Mutating a minibinder against an SH3b domain-containing protein

The target is an SH3b domain-containing protein from Alphaproteobacteria.

Target sequence: MKKMPKSTKKMPKRTSLGLFFLLSLFTSFLLSTDLLYGATKRPVPRFVSLRSSEIKMRVGPGREYPVKWVLQRKGLPVKVIAEYDTWRQVECHDGTSGWIHQSLLTGKRTLMVTHEKCRLLSSANRDAHNTAKLTPLTLLPFKLKDCKSGRCYVNAQGTKGWVPKDHVWGLLDNE

Starting binder sequence: MSEEKKKLEKLAKKLAKLKRKKMGESATVELTDKGVLKIQVTTKNGKETTYAFYFNAEELEKLIEKLK

This is the structural model for those sequences.
Amino acid sequence: MKKMPKSTKKMPKRTSLGLFFLLSLFTSFLLSTDLLYGATKRPVPRFVSLRSSEIKMRVGPGREYPVKWVLQRKGLPVKVIAEYDTWRQVECHDGTSGWIHQSLLTGKRTLMVTHEKCRLLSSANRDAHNTAKLTPLTLLPFKLKDCKSGRCYVNAQGTKGWVPKDHVWGLLDNE
Amino acid sequence: MSEEKKKLEKLAKKLAKLKRKKMGESATVELTDKGVLKIQVTTKNGKETTYAFYFNAEELEKLIEKLK
Repeated sequence: MKKMPKSTKKMPKRTSLGLFFLLSLFTSFLLSTDLLYGATKRPVPRFVSLRSSEIKMRVGPGREYPVKWVLQRKGLPVKVIAEYDTWRQVECHDGTSGWIHQSLLTGKRTLMVTHEKCRLLSSANRDAHNTAKLTPLTLLPFKLKDCKSGRCYVNAQGTKGWVPKDHVWGLLDNE
Repeated sequence: MSEEKKKLEKLAKKLAKLKRKKMGESATVELTDKGVLKIQVTTKNGKETTYAFYFNAEELEKLIEKLK
């Protein structure tokens, strides 16, 4: 009597109900882990900078692709516009583009002066006075959290101050 | 601005000379409107690579002194 149809009834009903419940939990778990895992990925596009003074930039995502460009500027801001495995497609301020291995990039952010009349300012406020002239192509280490009121607090070669966002390159439209 | 561009052009010629000496191959020099110095190098196999220098004139001058 221990093998009663209960195991047979149990198998169809309990297996069907258990399969549905397990499938529901399994799909929910997979969806949760995929969403959480995707949420920790770094966004594209994003700004990064060059880690070293000489960076080979290739026509494609791999060491088998030819080097087209050699970028000469440690800390140059570049915009990551695509990713493939360990490779990043980047764009420079002048439209130069290609693929760089991720080990040659750093998440440390910099701005680059592009405006001929860029000046370092004493504060973020409209009443700020000029403290120094900044020449185009000057690199300005900064933290995104230190931007407000259309200006960013930067380190200009050891001197700290504020620069207008519209005088520099290295910020996304929503930053 | 005109003075900065003239200084950049002089420094570009110096850097191109150093690159030609070091690479042992032909090099073509361009200074763009955005102040980026580009040196195109052609290898013996006909492969072309462009070196792009993102430096203002003061910084480029210091770089050239270090390369001498």

All structures and binding outcomes here are computed, and none comes from an experiment.

In the binder's third strand, Thr50 pairs its backbone with target Lys68 and Val70 and rests against Trp69. What does p.Thr50Asn do?

Result: Predicted affinity is higher, and this candidate becomes the template. Asn50 keeps the Val70 and Trp69 contacts and now reaches the Lys68 backbone with its side chain. Binder Lys38 gains a hydrogen bond to target Thr96, and binder Ala52 meets Trp69. A short polar side chain may help the paired strands settle together.

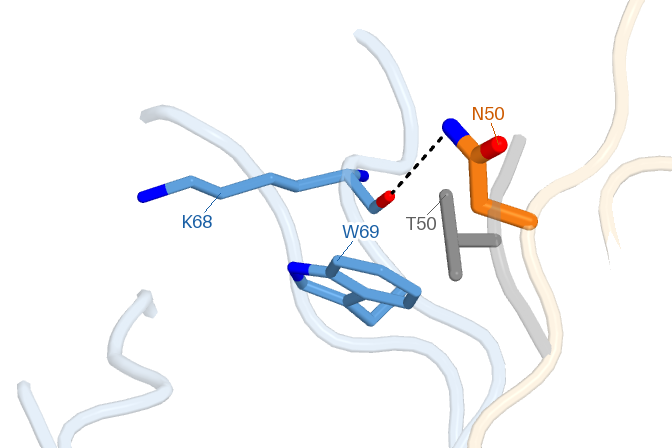
p.Thr50Asn beside target Lys68 and Trp69, with the old side chain gray, the new one orange and target residues blue. The close-ups each come from a single predicted structure, whose polar contacts are dashed; the text counts only contacts that most of the models share.

Binder loop residue Tyr54 lies against target Arg73, Leu76, Cys92, His93 and Asp94, hydrogen bonding to Asp94, while nearby Asn56 bonds to target Thr138. How do p.Tyr54Phe and p.Asn56Gln fare together?

Result: Computed binding goes down. Phe54, lacking the hydroxyl, loses Asp94. The longer Gln56 keeps Thr138 and reaches target Thr135, Pro136 and Leu137, so added contacts need not mean a better design. Either mutation could be responsible.

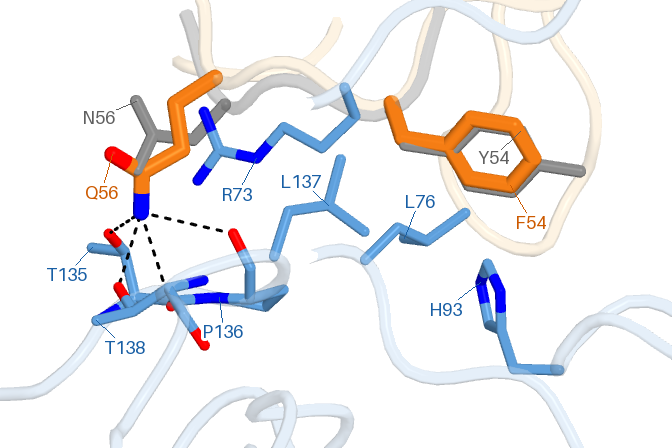
p.Tyr54Phe and p.Asn56Gln with target Arg73, Leu76, His93 and Thr135 through Thr138.

Lys38, in the binder's second strand, leans on target Trp69, forms a salt bridge with Asp94 and bonds to Thr96. What if p.Lys38Arg is combined with p.Asn50Asp, at the residue that bonds to the target's Lys68 backbone?

Result: The pair is predicted to be neutral, and the template stands. Arg38 reproduces the lysine's contacts. Asp50 still pairs with Val70 but loses Lys68, which suggests that this bond is dispensable.

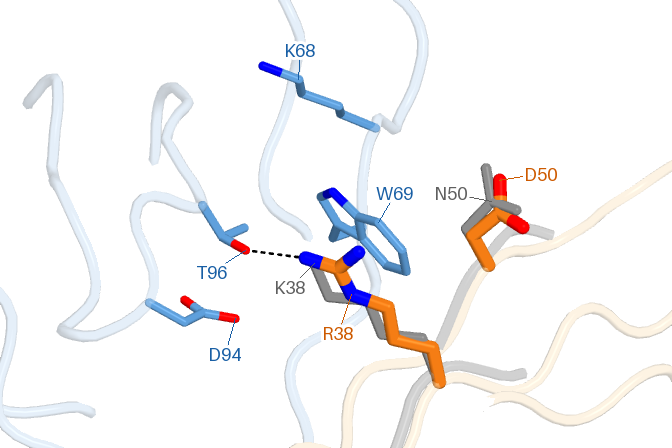
p.Lys38Arg and p.Asn50Asp near target Lys68, Trp69, Asp94 and Thr96.

Val36, also in the binder's second strand, touches target Asp94, the hydrogen-bond partner of binder Tyr54. What follows from p.Val36Ile with p.Tyr54Phe?

Result: Predicted affinity is about the same. Ile36 shifts to target His93 and Leu137, and Phe54 again keeps the ring's contacts except Asp94. The hydroxyl appears optional, casting suspicion on Gln56 in the earlier pair, although Ile36 could be compensating here.

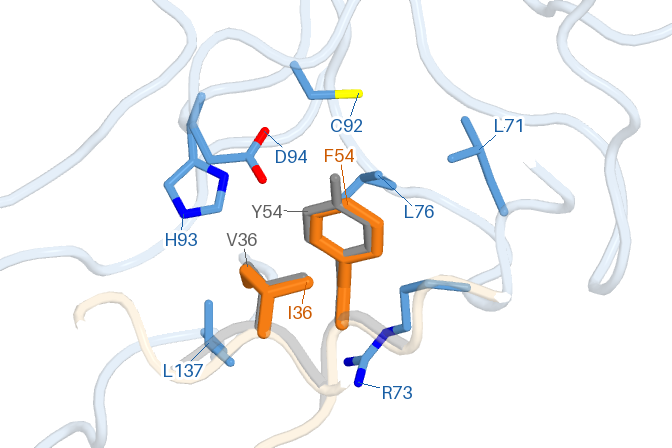
p.Val36Ile and p.Tyr54Phe among target Arg73, Leu76, Cys92, His93, Asp94 and Leu137.

Binder Lys38 forms a salt bridge with target Asp94, and Glu59, in the binder's second helix, forms one with target Arg73. What happens with p.Lys38Asp and p.Glu59Pro?

Result: There is a large predicted loss, and the binder cannot be placed reliably, so its new contacts are unknown. Aspartate would likely repel Asp94, while proline removes a charge and may distort the helix. Their separate shares cannot be told.

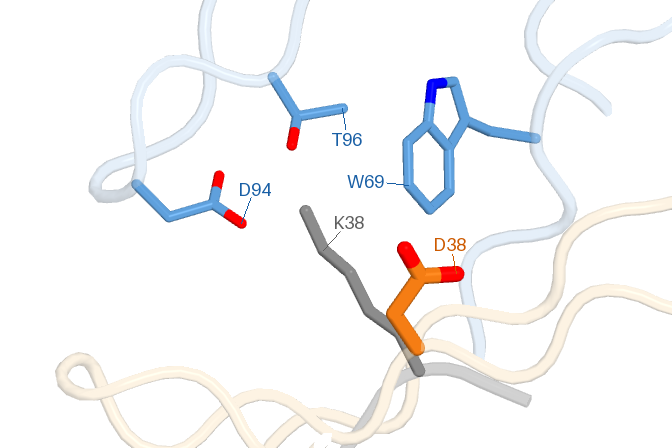
p.Lys38Asp with target Trp69, Asp94 and Thr96.

Thr49, in the binder's third strand, only grazes target Val70. Does p.Thr49Leu matter when paired with p.Lys38Arg, which faces target Trp69, Asp94 and Thr96?

Result: Computed binding holds level. Arg38 keeps those partners, and Leu49 finds no lasting contact. Extra hydrophobic bulk here seems to have nothing to cover.

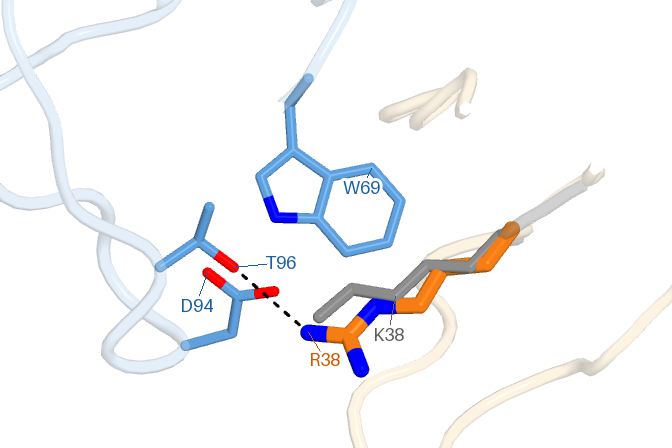
p.Lys38Arg facing target Trp69, Asp94 and Thr96.

Binder Phe53 rests on target Gln72, and Tyr54 pairs with the Gln72 backbone while its ring lies among Arg73, Leu76, Cys92 and His93. How about p.Phe53Tyr with p.Tyr54Lys?

Result: The combination is computed to be strongly unfavorable, and no trustworthy binding arrangement emerges. A plausible cause is that lysine cannot fill the ring's space and brings positive charge close to Arg73, though neither mutation is tested alone.

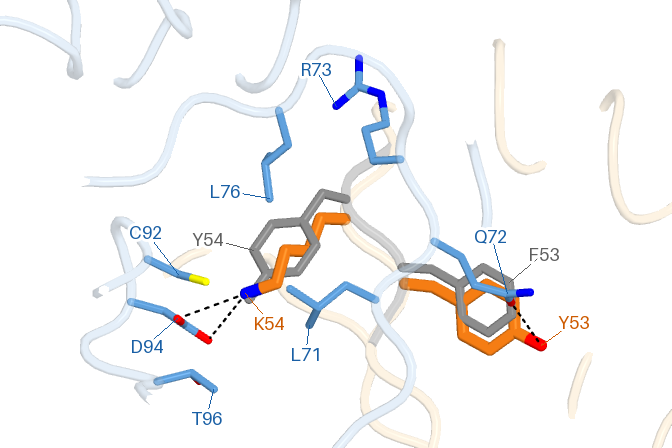
p.Phe53Tyr and p.Tyr54Lys near target Gln72, Arg73, Leu76, Cys92 and Asp94.

Binder Asn50 contacts target Lys68, Trp69 and Val70, and loop residue Phe55 lies across target Gln72 and Arg73. Where do p.Asn50Met and p.Phe55Ile lead?

Result: Predicted affinity is lower. Met50 drops the Lys68 bond, Ile55 merely brushes target Arg73 and Leu137, and binder Lys38 loses its bond to Thr96. Since Asp50 gave up Lys68 without evident cost, methionine's bulk or the missing ring seems a likelier cause.

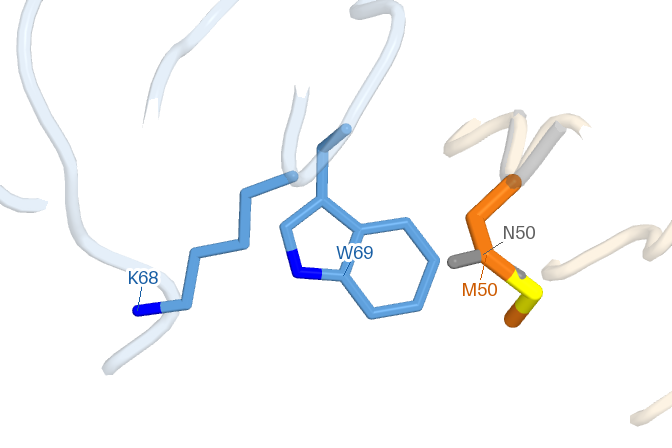
p.Asn50Met beside target Lys68 and Trp69.

Lys7, in the binder's first helix, has no regular partner on the target, whereas Phe55 covers target Gln72 and Arg73. What comes of p.Lys7Arg with p.Phe55Leu?

Result: Neither a gain nor a loss is predicted. Arg7 stays off the target. Leu55 keeps Arg73 but leaves Gln72, and binder Asn56 loses its bond to target Thr138. Apparently leucine can cover enough of Arg73 to stand in for the ring here.

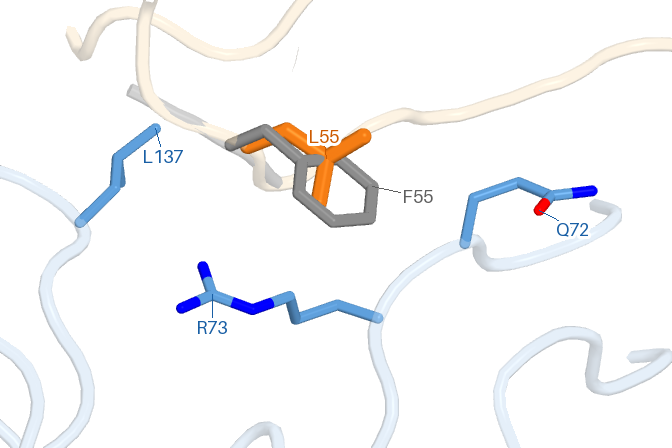
p.Phe55Leu with target Gln72, Arg73 and Leu137.

Binder Glu59 holds a salt bridge to target Arg73. What is the effect of p.Glu59Phe alone?

Result: Computed binding goes down sharply. Phe59 lies against Arg73, but the salt bridge is gone. Aromatic rings can stack on arginine, yet this site appears to need the opposite charge.

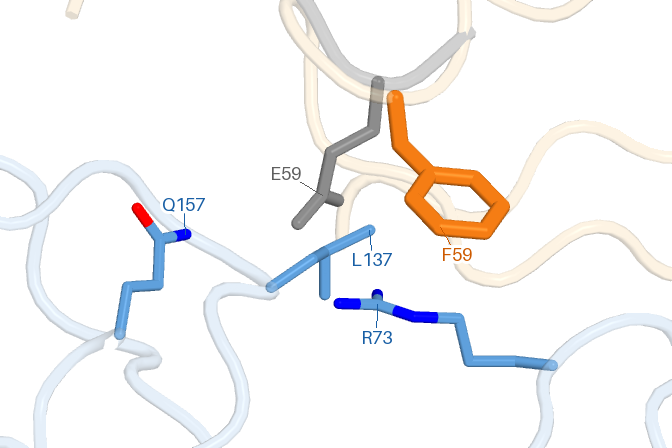
p.Glu59Phe near target Arg73, Leu137 and Gln157.

Binder loop residue Lys34 bonds to the backbone of target His93 and touches Asp94. How does p.Lys34Ala fare?

Result: The mutation is predicted to be neutral. Ala34 makes only glancing contact with His93, Asp94 and Leu137, so the lysine's hydrogen bond probably contributes little.

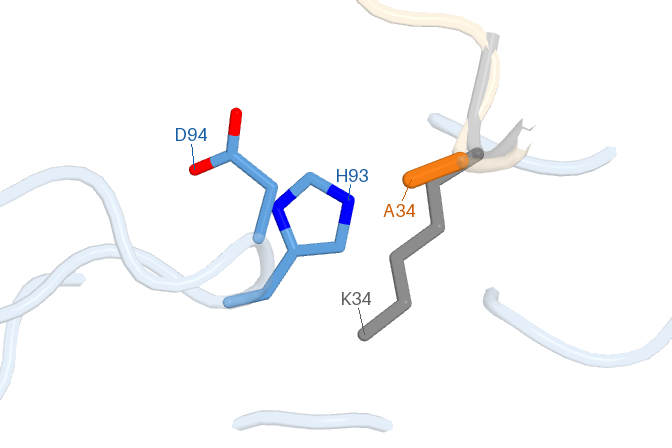
p.Lys34Ala beside target His93 and Asp94.

Binder Lys38 engages target Trp69, Asp94 and Thr96. What does p.Lys38Arg do by itself?

Result: Predicted affinity is essentially unchanged. Arginine keeps the same partners, suggesting that either long, positive side chain serves.

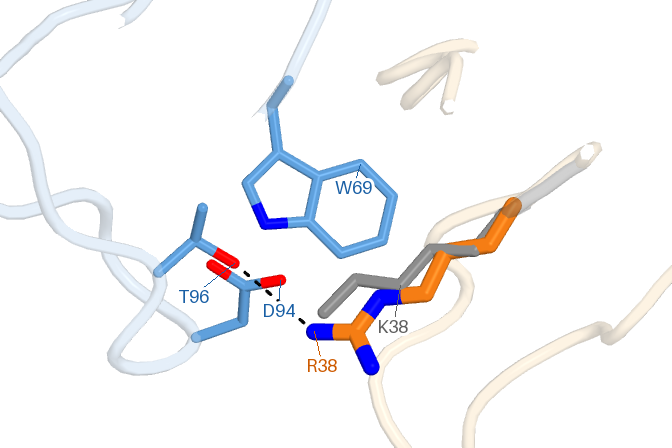
p.Lys38Arg with target Trp69, Asp94 and Thr96.

Thr28, in the binder's first strand, makes no consistent target contact, and Phe53 sits on target Gln72. What about p.Thr28Lys with p.Phe53Tyr?

Result: This candidate brings a predicted gain and becomes the template, carrying both mutations forward alongside Asn50. Lys28 stays clear of the target and Tyr53 still sits on Gln72, so the contacts do not explain the gain, and neither mutation can take sole credit. Tyr53 is evidently tolerated, which points to Lys54 in the earlier pairing.

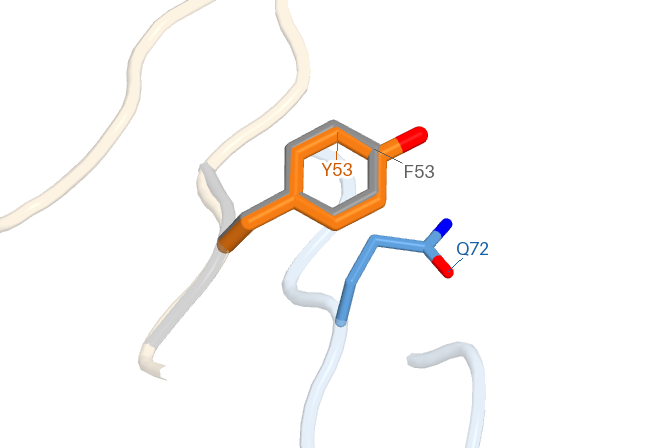
p.Phe53Tyr against target Gln72.

Binder Tyr53 now touches target Gln72, and Glu59 still pairs with target Arg73. What happens when the reversion p.Tyr53Phe accompanies p.Glu59Trp?

Result: The pair is predicted to be strongly deleterious. Phe53 keeps Gln72, Trp59 lies against Arg73 without a salt bridge, and binder Asn56 loses its bond to target Thr138. Given the Phe59 result, the missing charge is the likely main cause, though the reversion may contribute.

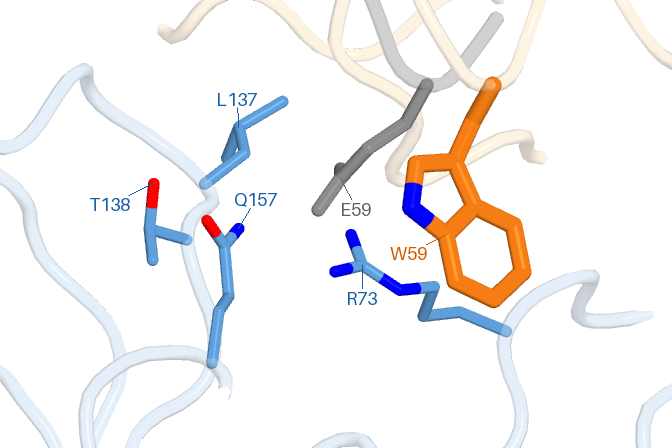
p.Glu59Trp near target Arg73, Leu137, Thr138 and Gln157.

Binder Lys34 contacts target His93 and Asp94, while Phe55 contacts target Gln72 and Arg73. How do p.Lys34Tyr and p.Phe55Leu combine?

Result: They are computed to be unfavorable. Tyr34 trades the hydrogen bond for packing against target His93 and Thr114, and Leu55 only skims Gln72, Arg73 and Leu137. Binder Val36 moves from Asp94 to Leu137, and Asn56 loses its bond to target Thr135. Ala34 and Leu55 were each tolerated earlier, so the bulky tyrosine may be unsettling its neighbors, but it is not tested alone.

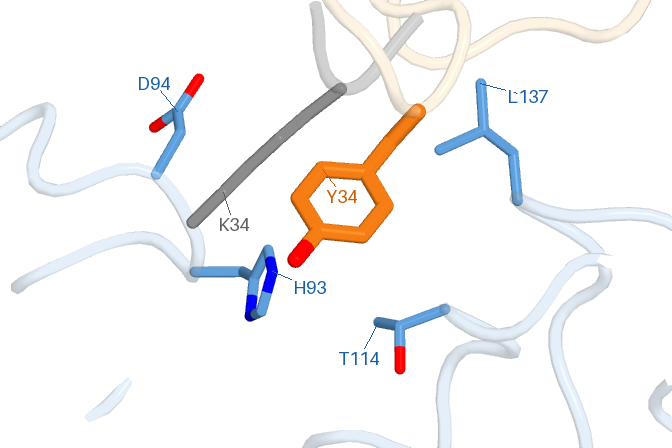
p.Lys34Tyr with target His93, Asp94, Thr114 and Leu137.

In the present template, binder Lys38 still meets target Trp69, Asp94 and Thr96. Does p.Lys38Arg behave differently in this setting?

Result: Computed binding stays about level. Arg38 preserves those contacts, while binder Glu4 comes to touch target Thr135 and Asn56 touches it without a hydrogen bond. Lysine and arginine again look interchangeable.

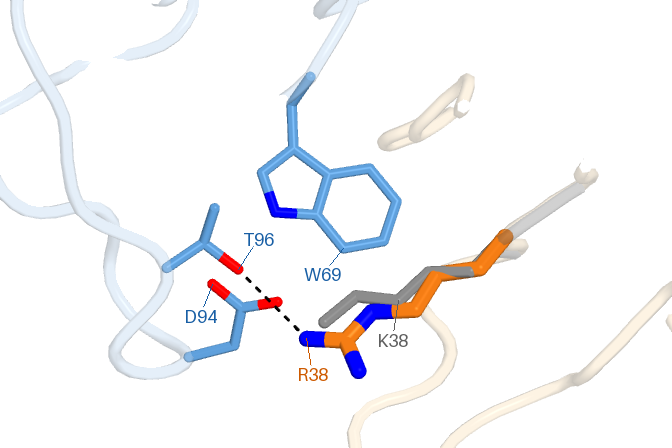
p.Lys38Arg alongside target Trp69, Asp94 and Thr96.

Glu58 and Lys62 share the binder's second helix with Glu59, but neither has a stable target contact. What do p.Glu58Ser and p.Lys62Glu do?

Result: Predicted affinity hardly moves. Neither new residue engages the target, so charge on this helix seems to count mainly where it has a direct partner.

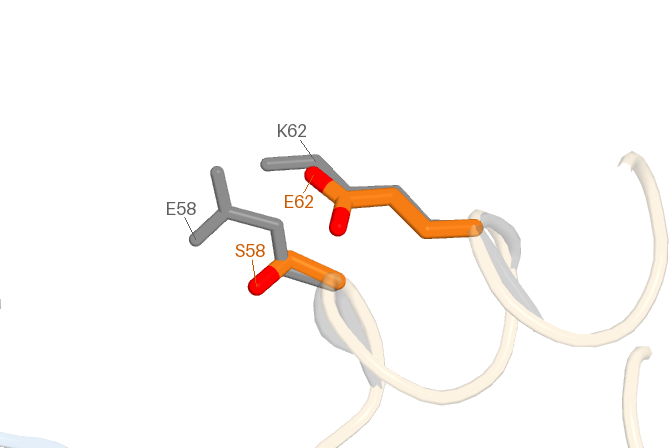
p.Glu58Ser and p.Lys62Glu, with no target residue near enough to be drawn.

The best design overall carries p.Thr28Lys, p.Thr50Asn and p.Phe53Tyr. Its interface is modelled with confidence, and its predicted affinity is higher than that of the starting binder.

Final binder sequence: MSEEKKKLEKLAKKLAKLKRKKMGESAKVELTDKGVLKIQVTTKNGKETNYAYYFNAEELEKLIEKLK

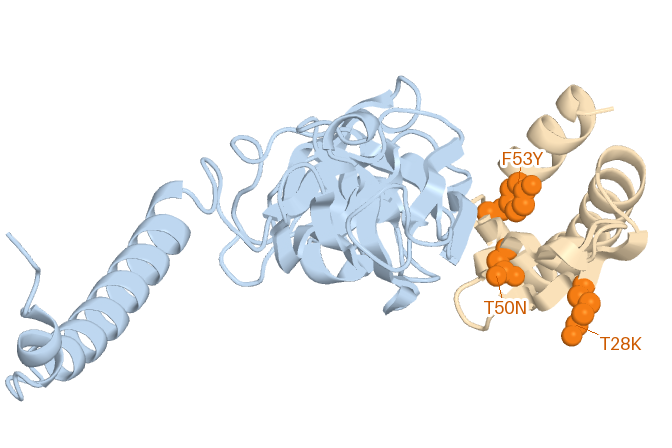
The whole final complex, with the target pale blue, the binder pale orange and side chains that differ from the start as orange spheres.

What, then, does this target want? The predictions favor a binder strand whose backbone, at positions 50, 52 and 54, pairs with target Val70 and Gln72. They favor a short polar residue at 50, asparagine or aspartate, and an aromatic ring at 54 against target Arg73, Leu76, Cys92 and His93. Phenylalanine at 55 covers Gln72 and Arg73, with leucine a less certain substitute, and asparagine at 56 bonds to Thr135 and Thr138. Tyr53 and Lys28 are favored as a pair, for reasons the contacts leave open.

The predictions also favor matched charges: glutamate at binder position 59 for target Arg73, and lysine or arginine at 38 for target Asp94. The clearest thing to avoid is replacing Glu59 with an uncharged ring. Asp38, Pro59 and Lys54 appear in large predicted losses, and Tyr34, Met50, Ile55 and Gln56 in smaller ones, but each came with a second mutation, so those warnings are less certain.